Fitting a minibinder to a tetratricopeptide repeat protein

A protein surface that mixes oily and charged side chains poses an awkward chemical problem. A binder gains by covering the oily parts, but it pays for every charge that it takes out of water and leaves without a partner. This site, on a tetratricopeptide repeat protein from Pseudoalteromonas, was such a surface, with leucine, valine and aromatic rings set among acidic and basic residues on neighboring helices. All structures and outcomes described here were predicted by computation, and none came from an experiment.

The target, possibly one domain of a larger protein, had this sequence: MARVGRLYAKSSGREYPQDFDKARYWLDKAIEQGNTSAFYYYAKLYENGTFGKKDPVKAFEYYHQGAEAGNMTAMYFVYEGYRDGKGVAADQEKAQHVLDECAEKGGSLCSDLKRVLGNLNRNQ

The starting design was a 68-residue minibinder: MSLSKEEEKEIEAYLNVFVNIQKGKGVDPERAENEKRDILKIIKNKEPGSKKLAEKYKKLVEEYLKNR

Structure prediction before any mutation:
Amino acid sequence: MARVGRLYAKSSGREYPQDFDKARYWLDKAIEQGNTSAFYYYAKLYENGTFGKKDPVKAFEYYHQGAEAGNMTAMYFVYEGYRDGKGVAADQEKAQHVLDECAEKGGSLCSDLKRVLGNLNRNQ
Amino acid sequence: MSLSKEEEKEIEAYLNVFVNIQKGKGVDPERAENEKRDILKIIKNKEPGSKKLAEKYKKLVEEYLKNR
């Protein structure tokens, strides 16, 4: 089910509104099954403007839901949203809080993310 | 040249991030974990080209995080 939703999300170009409704249907089914990748693909749909207009605020809201559900990809985009002001007002303290909460809940895995992001920021 | 133990820990952190990003995108968890395992085996066995392989994957992860 998540792959079917991803297939609709990967459609290039402007897709018809009915294709968005089909993607939404399958992504909703994936969420119902506990697949948190659906939040990431919902966010990508809004971020890319699949229905004709980009909506970074909605994209951030879906990334945030994915992060709350434990999806690390979504968590990275919540961090990026706060760091860079993408879909949300920029807030470096909230960005850092996202990483710190991740590390507390995820142990070494989220600590690895903090380490990699720290290296990336220093190299910029 | 082979990686130091410190460099091995660093590339492992990058690979862990990579695997979890792939899983979050719905990539098959077994395939993602197998790729990490194979890379780490090469690096920890100190095979020729280990340093180049580690730099390749660090760059891939950094580019992914910068460009999405």
């Amino acid at each position: 089910m998540a792959r079917v939703g991803r297939l609709y999300a990967k459609s290039s170009g402007r897709e018809y509104p009915q294709d968005f409704d089909k993607a939404r249907y399958w992504l909703d089914k994936a969420i119902e099954q506990g697949n948190t990748s659906a939040f990431y693909y919902y966010a990508k749909l809004y971020e890319n403007g699949t229905f004709g207009k980009k909506d970074p605020v909605k994209a951030f809201e879906y990334y945030h839901q994915g992060a709350e559900a434990g999806n690390m990809t979504a968590m990275y985009f919540v961090y990026e949203g706060y760091r860079d002001g993408k879909g949300v007002a920029a807030d470096q303290e909230k960005a850092q809080h996202v990483l710190d909460e991740c590390a507390e809940k995820g142990g070494s895995l989220c600590s690895d993310l903090k380490r990699v992001l720290g290296n990336l920021n220093r190299n910029q | 040249m082979s990686l130091s133990k410190e460099e091995e820990k660093e590339i492992e952190a990058y690979l862990n991030v990579f695997v979890n990003i792939q899983k979050g995108k719905g990539v098959d968890p077994e395939r993602a974990e197998n790729e990490k395992r194979d890379i780490l085996k090469i690096i920890k066995n100190k095979e020729p080209g280990s340093k180049k392989l580690a730099e390749k994957y660090k760059k891939l992860v950094e580019e992914y995080l910068k460009n999405r």

The binder met the target mainly through its first and third helices. On helix 1, A13, Y14 and V17 lay against a patch formed by target D112, L113 and V116. On helix 3, E62 and K66 rested on target L120, and just beyond that helix R68 formed salt bridges with target E47 and E80. Every mutation below was made in the binder, and each variant was built on the best design so far and compared with it.

The first variant, G26W, replaced a glycine in the loop after helix 1 that only grazed target R6 and S37. It scored above the starting design and was carried forward. The tryptophan lay against target R6, K44, L45 and N48, and binder N20 gained a hydrogen bond to target T73. An indole ring can cover both a leucine and the hydrocarbon stems of arginine and lysine, which may have helped in this version of the binder.

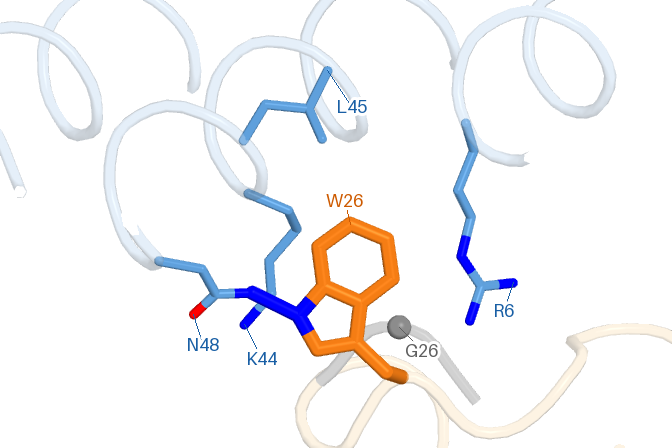
G26W with target R6, K44, L45 and N48, the old binder laid onto the new pose, with the old side chain gray, the new one orange and target residues blue. Only one of the repeated predictions is pictured each time, with dashes for its possible hydrogen bonds; the description keeps to bonds found in a majority of the models.

Y64L/L65R changed two neighbors on helix 3, where Y64 brushed target Y76 and E80 and L65 sat against target L113 and L120. The pair was computed to be strongly unfavorable and was dropped. No reliable bound arrangement emerged, so there were no new contacts to read. A charged arginine between two target leucines was a plausible cause, although the loss of the tyrosine could also have contributed.

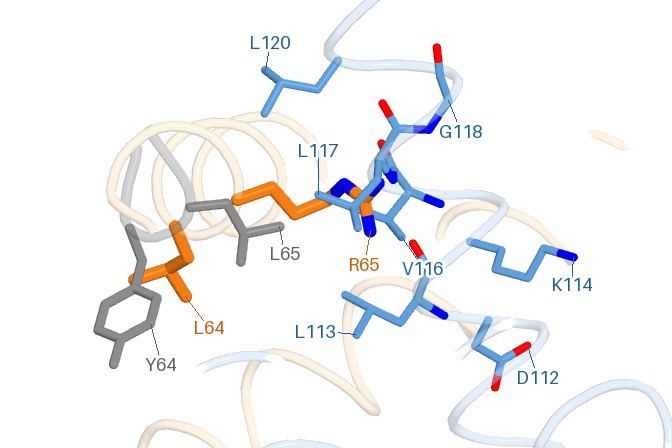
Y64L/L65R laid onto the earlier design's pose, near target L113, V116, L117 and L120.

Y14L altered a helix 1 tyrosine that covered target V116 and made a hydrogen bond to target N119. The predicted loss was large, and the tyrosine stayed. The variant could not be placed on the target with confidence. Leucine is oily enough for a valine, but it has neither a broad ring nor a hydroxyl, which suggested that this position needed more than hydrophobicity.

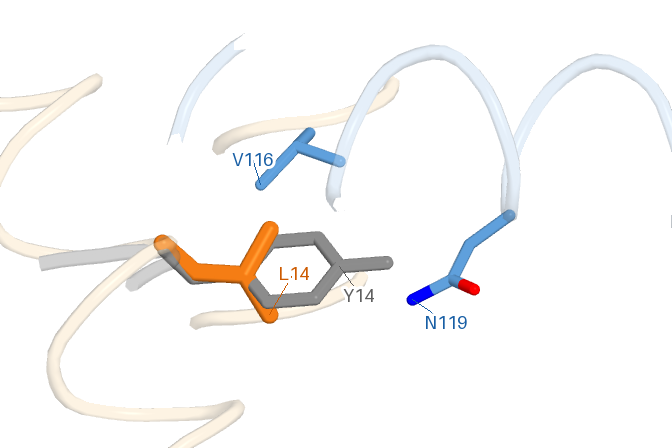
Y14L laid onto the earlier design's pose, beside target V116 and N119.

K23E reversed a charge near the end of helix 1, where the lysine leaned on target Y40 and shared a backbone hydrogen bond with it. This variant scored far below the best design so far, and its position on the target was uncertain. Glutamate offers the same backbone groups, so the trouble probably lay in its negative charge or in having a shorter hydrocarbon stem to lay against the ring.

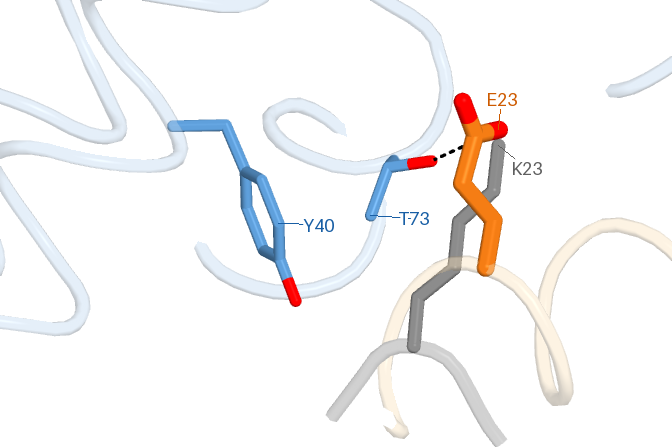
K23E with target Y40 and T73.

W26L returned to the loop, where the tryptophan touched target R6, K44, L45 and N48. The mutation was predicted to impair binding and was not kept. Leucine still reached target R6 and picked up Y41, but let go of the rest of the patch. A branched side chain was apparently a poor substitute for the flat indole in this setting.

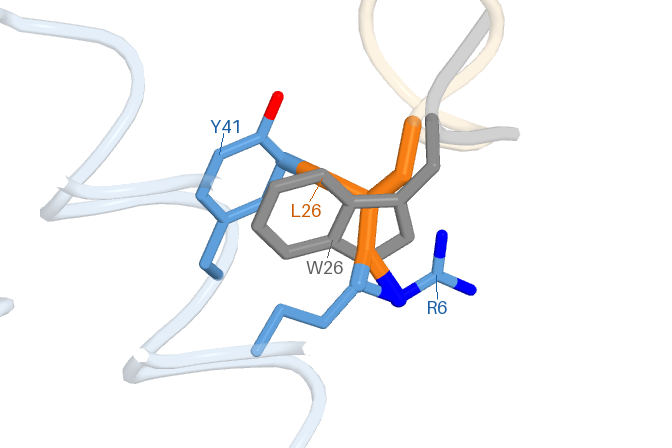
W26L with target R6 and Y41, the old binder laid onto the new pose.

On helix 3, K66N replaced a lysine that rested on target L120. It was computed to be unfavorable, so the lysine remained. Asparagine made only glancing contact with that leucine. Lysine carries four methylene groups beneath its charge, and these probably supplied a nonpolar surface that a short amide could not.

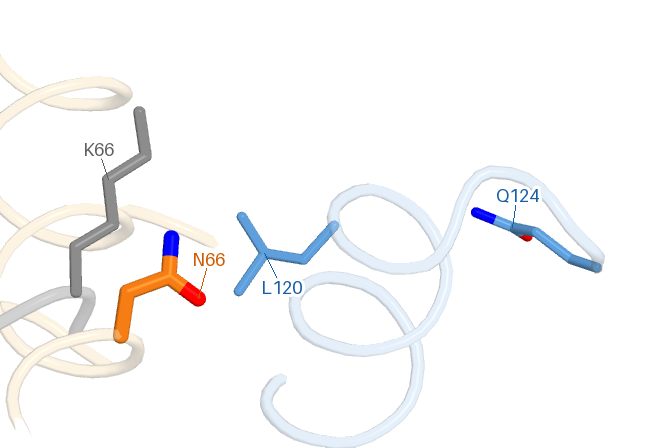
K66N with target L120 and Q124.

E10L/G24Y changed two well-separated positions on helix 1. E10 had a hydrogen bond to target N119, and G24 a backbone hydrogen bond to target K44. The result was a predicted loss, and neither mutation was retained. The leucine lay against target R115 and N119, while the tyrosine kept the backbone bond and reached target F77. Binder A13 and N16 also gained packing against target R115 and D112, respectively. However, the hydrogen bonds from binder E10 and N20 were gone, and the added packing may not have repaid that cost. The effects of the two mutations could not be separated.

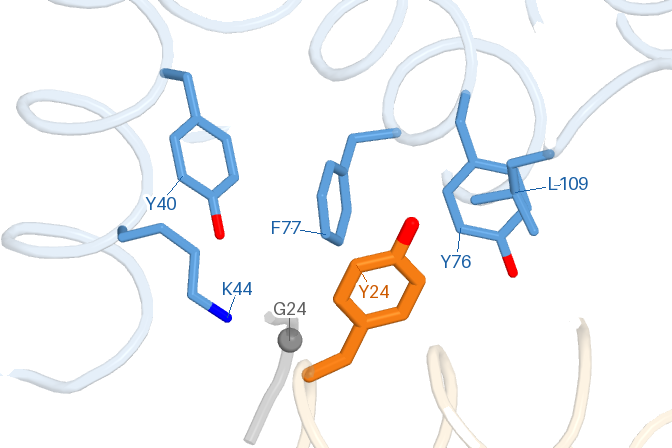
G24Y with target Y40, K44, Y76, F77 and L109.

V61L/E62H involved a helix 3 valine that just reached target V116 and a glutamate that lay on target L120. The variant scored below the best design so far and was set aside. L61 now sat against target V116, and H62 touched both target N119 and L120. These fuller contacts did not explain the decline.

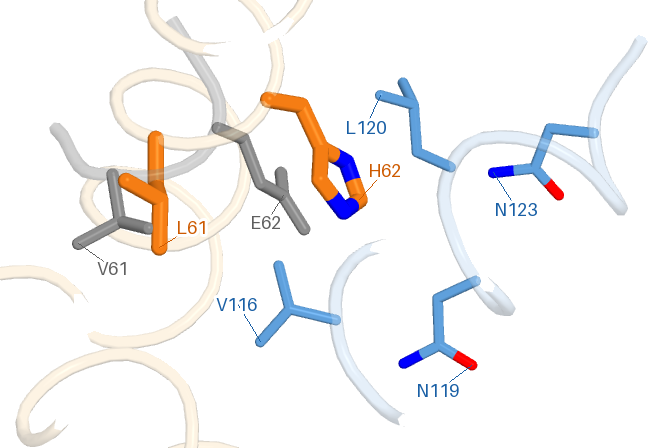
V61L/E62H with target V116, N119, L120 and N123.

E30M exchanged a helix 2 glutamate that skimmed target R3. Binding was predicted to suffer, and the glutamate was kept. Methionine found no lasting contact with the target. Opposite charges attract even without close contact, so the mutation may have removed a loose attraction to the arginine while leaving an oily side chain in water.

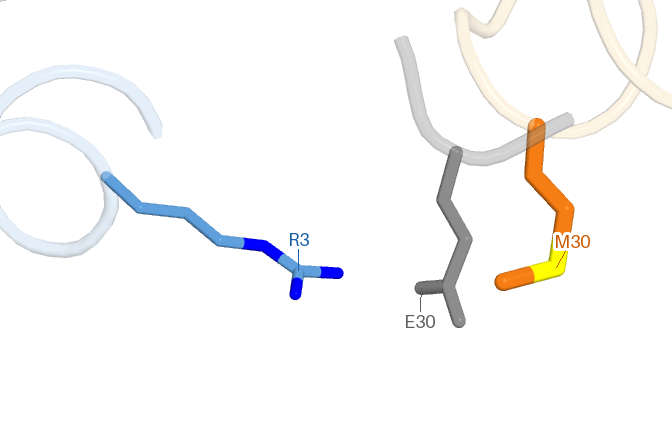
E30M with target R3.

N20P put proline into helix 1, in place of an asparagine that hydrogen-bonded to target T73 and nestled against target T73, Y76 and L109. It was computed to be favorable and joined G26W in the best design so far. Proline gave up the hydrogen bond but kept the same neighbors, while binder N16 gained packing against target D112 and binder E30 against target R3. Proline often disrupts a helix because it lacks a backbone NH. Here its compact nonpolar ring may have suited the tyrosine and leucine better than an amide did, or it may have adjusted the local shape of the helix.

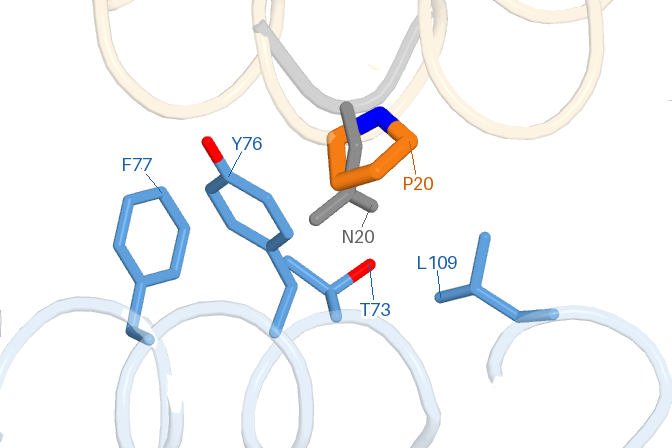
N20P with target T73, Y76, F77 and L109.

N67R changed a residue at the end of helix 3 that had no consistent contact with the target. Predicted binding was essentially unchanged, and the mutation was not adopted. The arginine only brushed target R83 and D84. With one like charge and one opposite charge at the limit of its reach, it probably had little to gain.

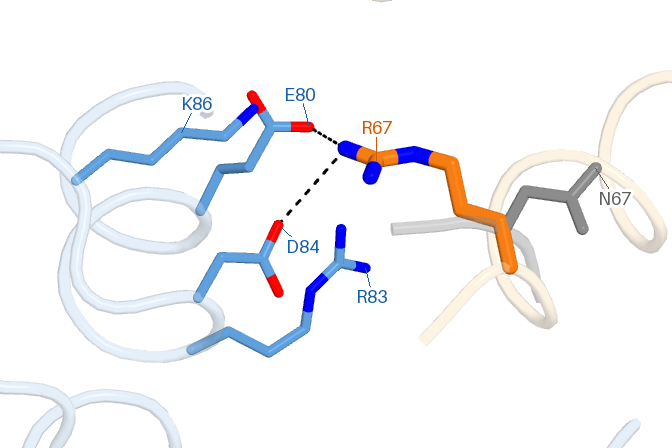
N67R with target E80, R83, D84 and K86.

E62W/K66F placed aromatic rings at two helix 3 positions that both rested on target L120. The pair scored far below the best design so far and was discarded. Both rings still touched that leucine, but binder Y14 lost its hydrogen bond to target N119. The added bulk may have shifted the binder enough to disturb helix 1, although neither mutation could be blamed individually.

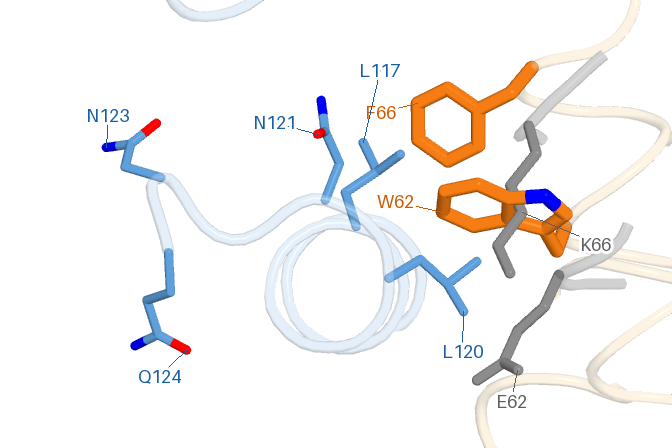
E62W/K66F with target L117, L120, N121, N123 and Q124.

V27Q swapped a loop valine that lightly touched target R6. The variant scored about level with the best design so far, and valine stayed. Glutamine made the same marginal contact, which suggested that this position lay too far out for the change in polarity to matter.

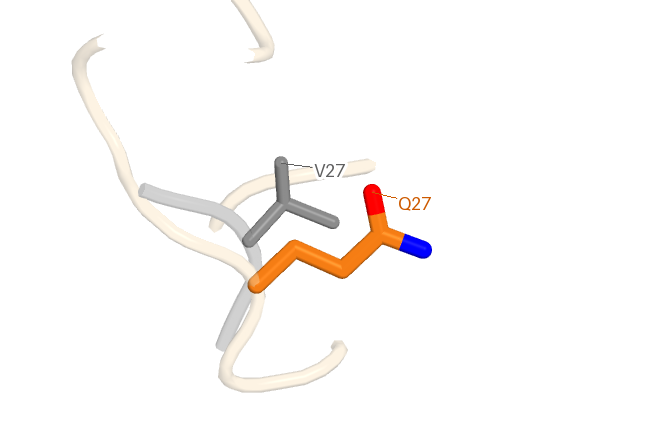
V27Q, with no target residue close enough to be drawn.

Y14E put an acid in place of the tyrosine that lay on target V116 and bonded to target N119. It was predicted to impair binding severely and was rejected. No dependable complex was obtained. Glutamate can accept hydrogen bonds but makes a poor cover for valine. Together with Y14L, this suggested that the position needed tyrosine's combination of reach, ring surface and polar tip.

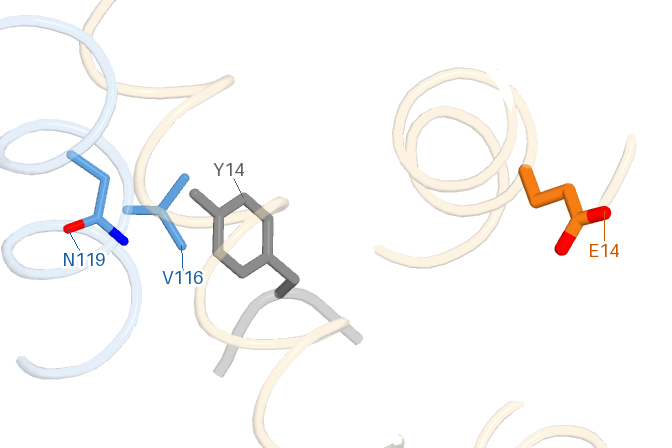
Y14E laid onto the earlier design's pose, beside target V116 and N119.

E10D shortened the helix 1 glutamate that hydrogen-bonded to target N119. The change was computed to be roughly neutral and was not carried forward. Aspartate formed a salt bridge with target R115 instead, and binder E30 lost its packing against target R3. One polar partnership appeared to have been traded for another of similar worth.

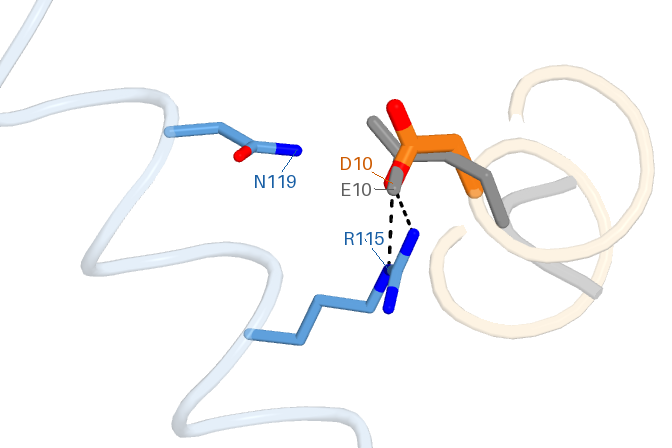
E10D with target R115 and N119.

I21L moved a methyl branch in a helix 1 residue that had only slight contact with target Y76. The outcome was a large predicted loss, and isoleucine was retained. The variant had no well-defined placement on the target, and so faint an original contact did not explain the effect. The shape of isoleucine may have mattered to the binder's own packing.

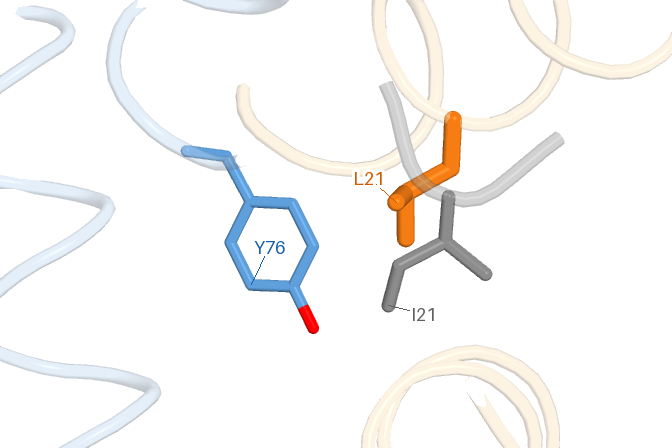
I21L with target Y76.

W26G/K51E restored glycine in the loop and reversed a charge on helix 3. At this stage W26 lay against target R6 and K44, while K51 had no persistent target contact. The pair was predicted to improve binding and was kept. Neither new residue held a contact with the target. Elsewhere, binder L65 gained packing against target L117, binder N16 lost its packing against target D112, and the backbone hydrogen bonds from binder K23 to target Y40 and from binder G24 to target K44 disappeared. These contacts did not readily explain the gain. A more flexible loop or the altered charge may have let the binder settle differently, but neither mutation was tested alone in this background. Tryptophan, favorable earlier, was dispensable once P20 and E51 were present.

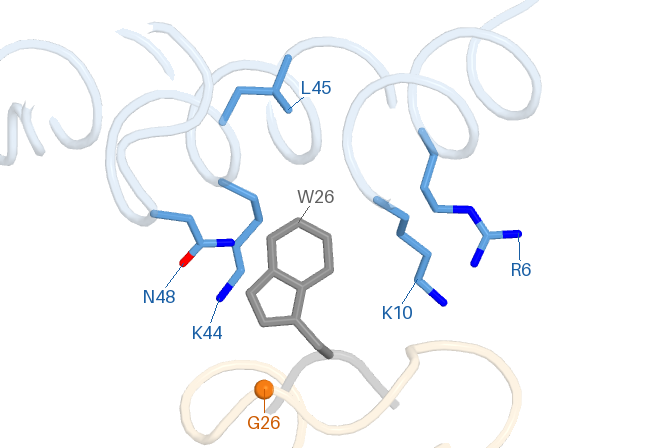
W26G with target R6, K10, K44, L45 and N48.

That variant was the best overall. It differed from the starting design only by N20P/K51E, yet it scored far above it and had a confidently predicted interface.

The final sequence was: MSLSKEEEKEIEAYLNVFVPIQKGKGVDPERAENEKRDILKIIKNKEPGSEKLAEKYKKLVEEYLKNR

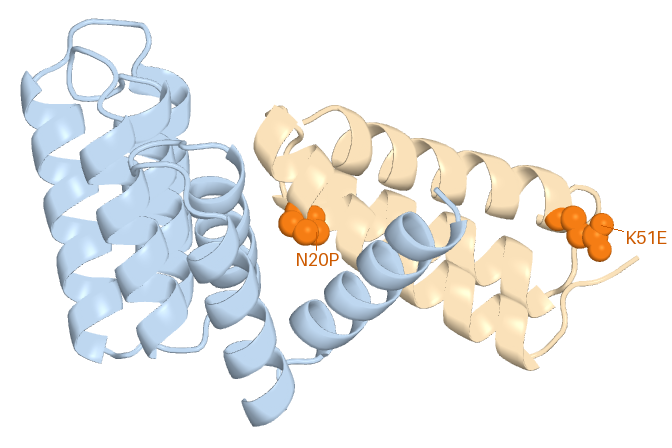
The whole final complex, with the target pale blue, the binder pale orange and the side chains that differ from the start as orange spheres.

For this target, the predictions favored a binder whose first helix covered the nonpolar surface and gave nearby polar groups a partner. Tyrosine was preferred at binder position 14, lying on target V116 and bonding to N119. The small nonpolar A13 and V17 covered target D112 and L113, binder N16 bonded to that aspartate, and a compact proline at position 20 fitted against target Y76 and L109. Either acid served at position 10, while isoleucine was preferred at 21 and lysine at 23, the latter ending with hydrogen bonds to target K44 and T73. Further along, binder D28 paired with target R6, and binder P29 lay on target Y40.

On helix 3, the favored design kept a leucine at 65 against target L117 and the long, flexible E62 and K66 against target L120. Binder Y64 bonded to target E80, and the terminal R68 formed salt bridges with target E80 and D84, despite the nearby positive charges of target R83 and K86. Away from direct contact, E51 was favored in combination with G26. The predictions argued against leucine or glutamate at binder position 14, leucine at 21 or 26, an acid at 23, methionine at 30 and a short amide at 66. They also went against the paired changes that brought extra bulk or an arginine to the surface around target L120, where enlarging the binder's side chains brought no predicted gain.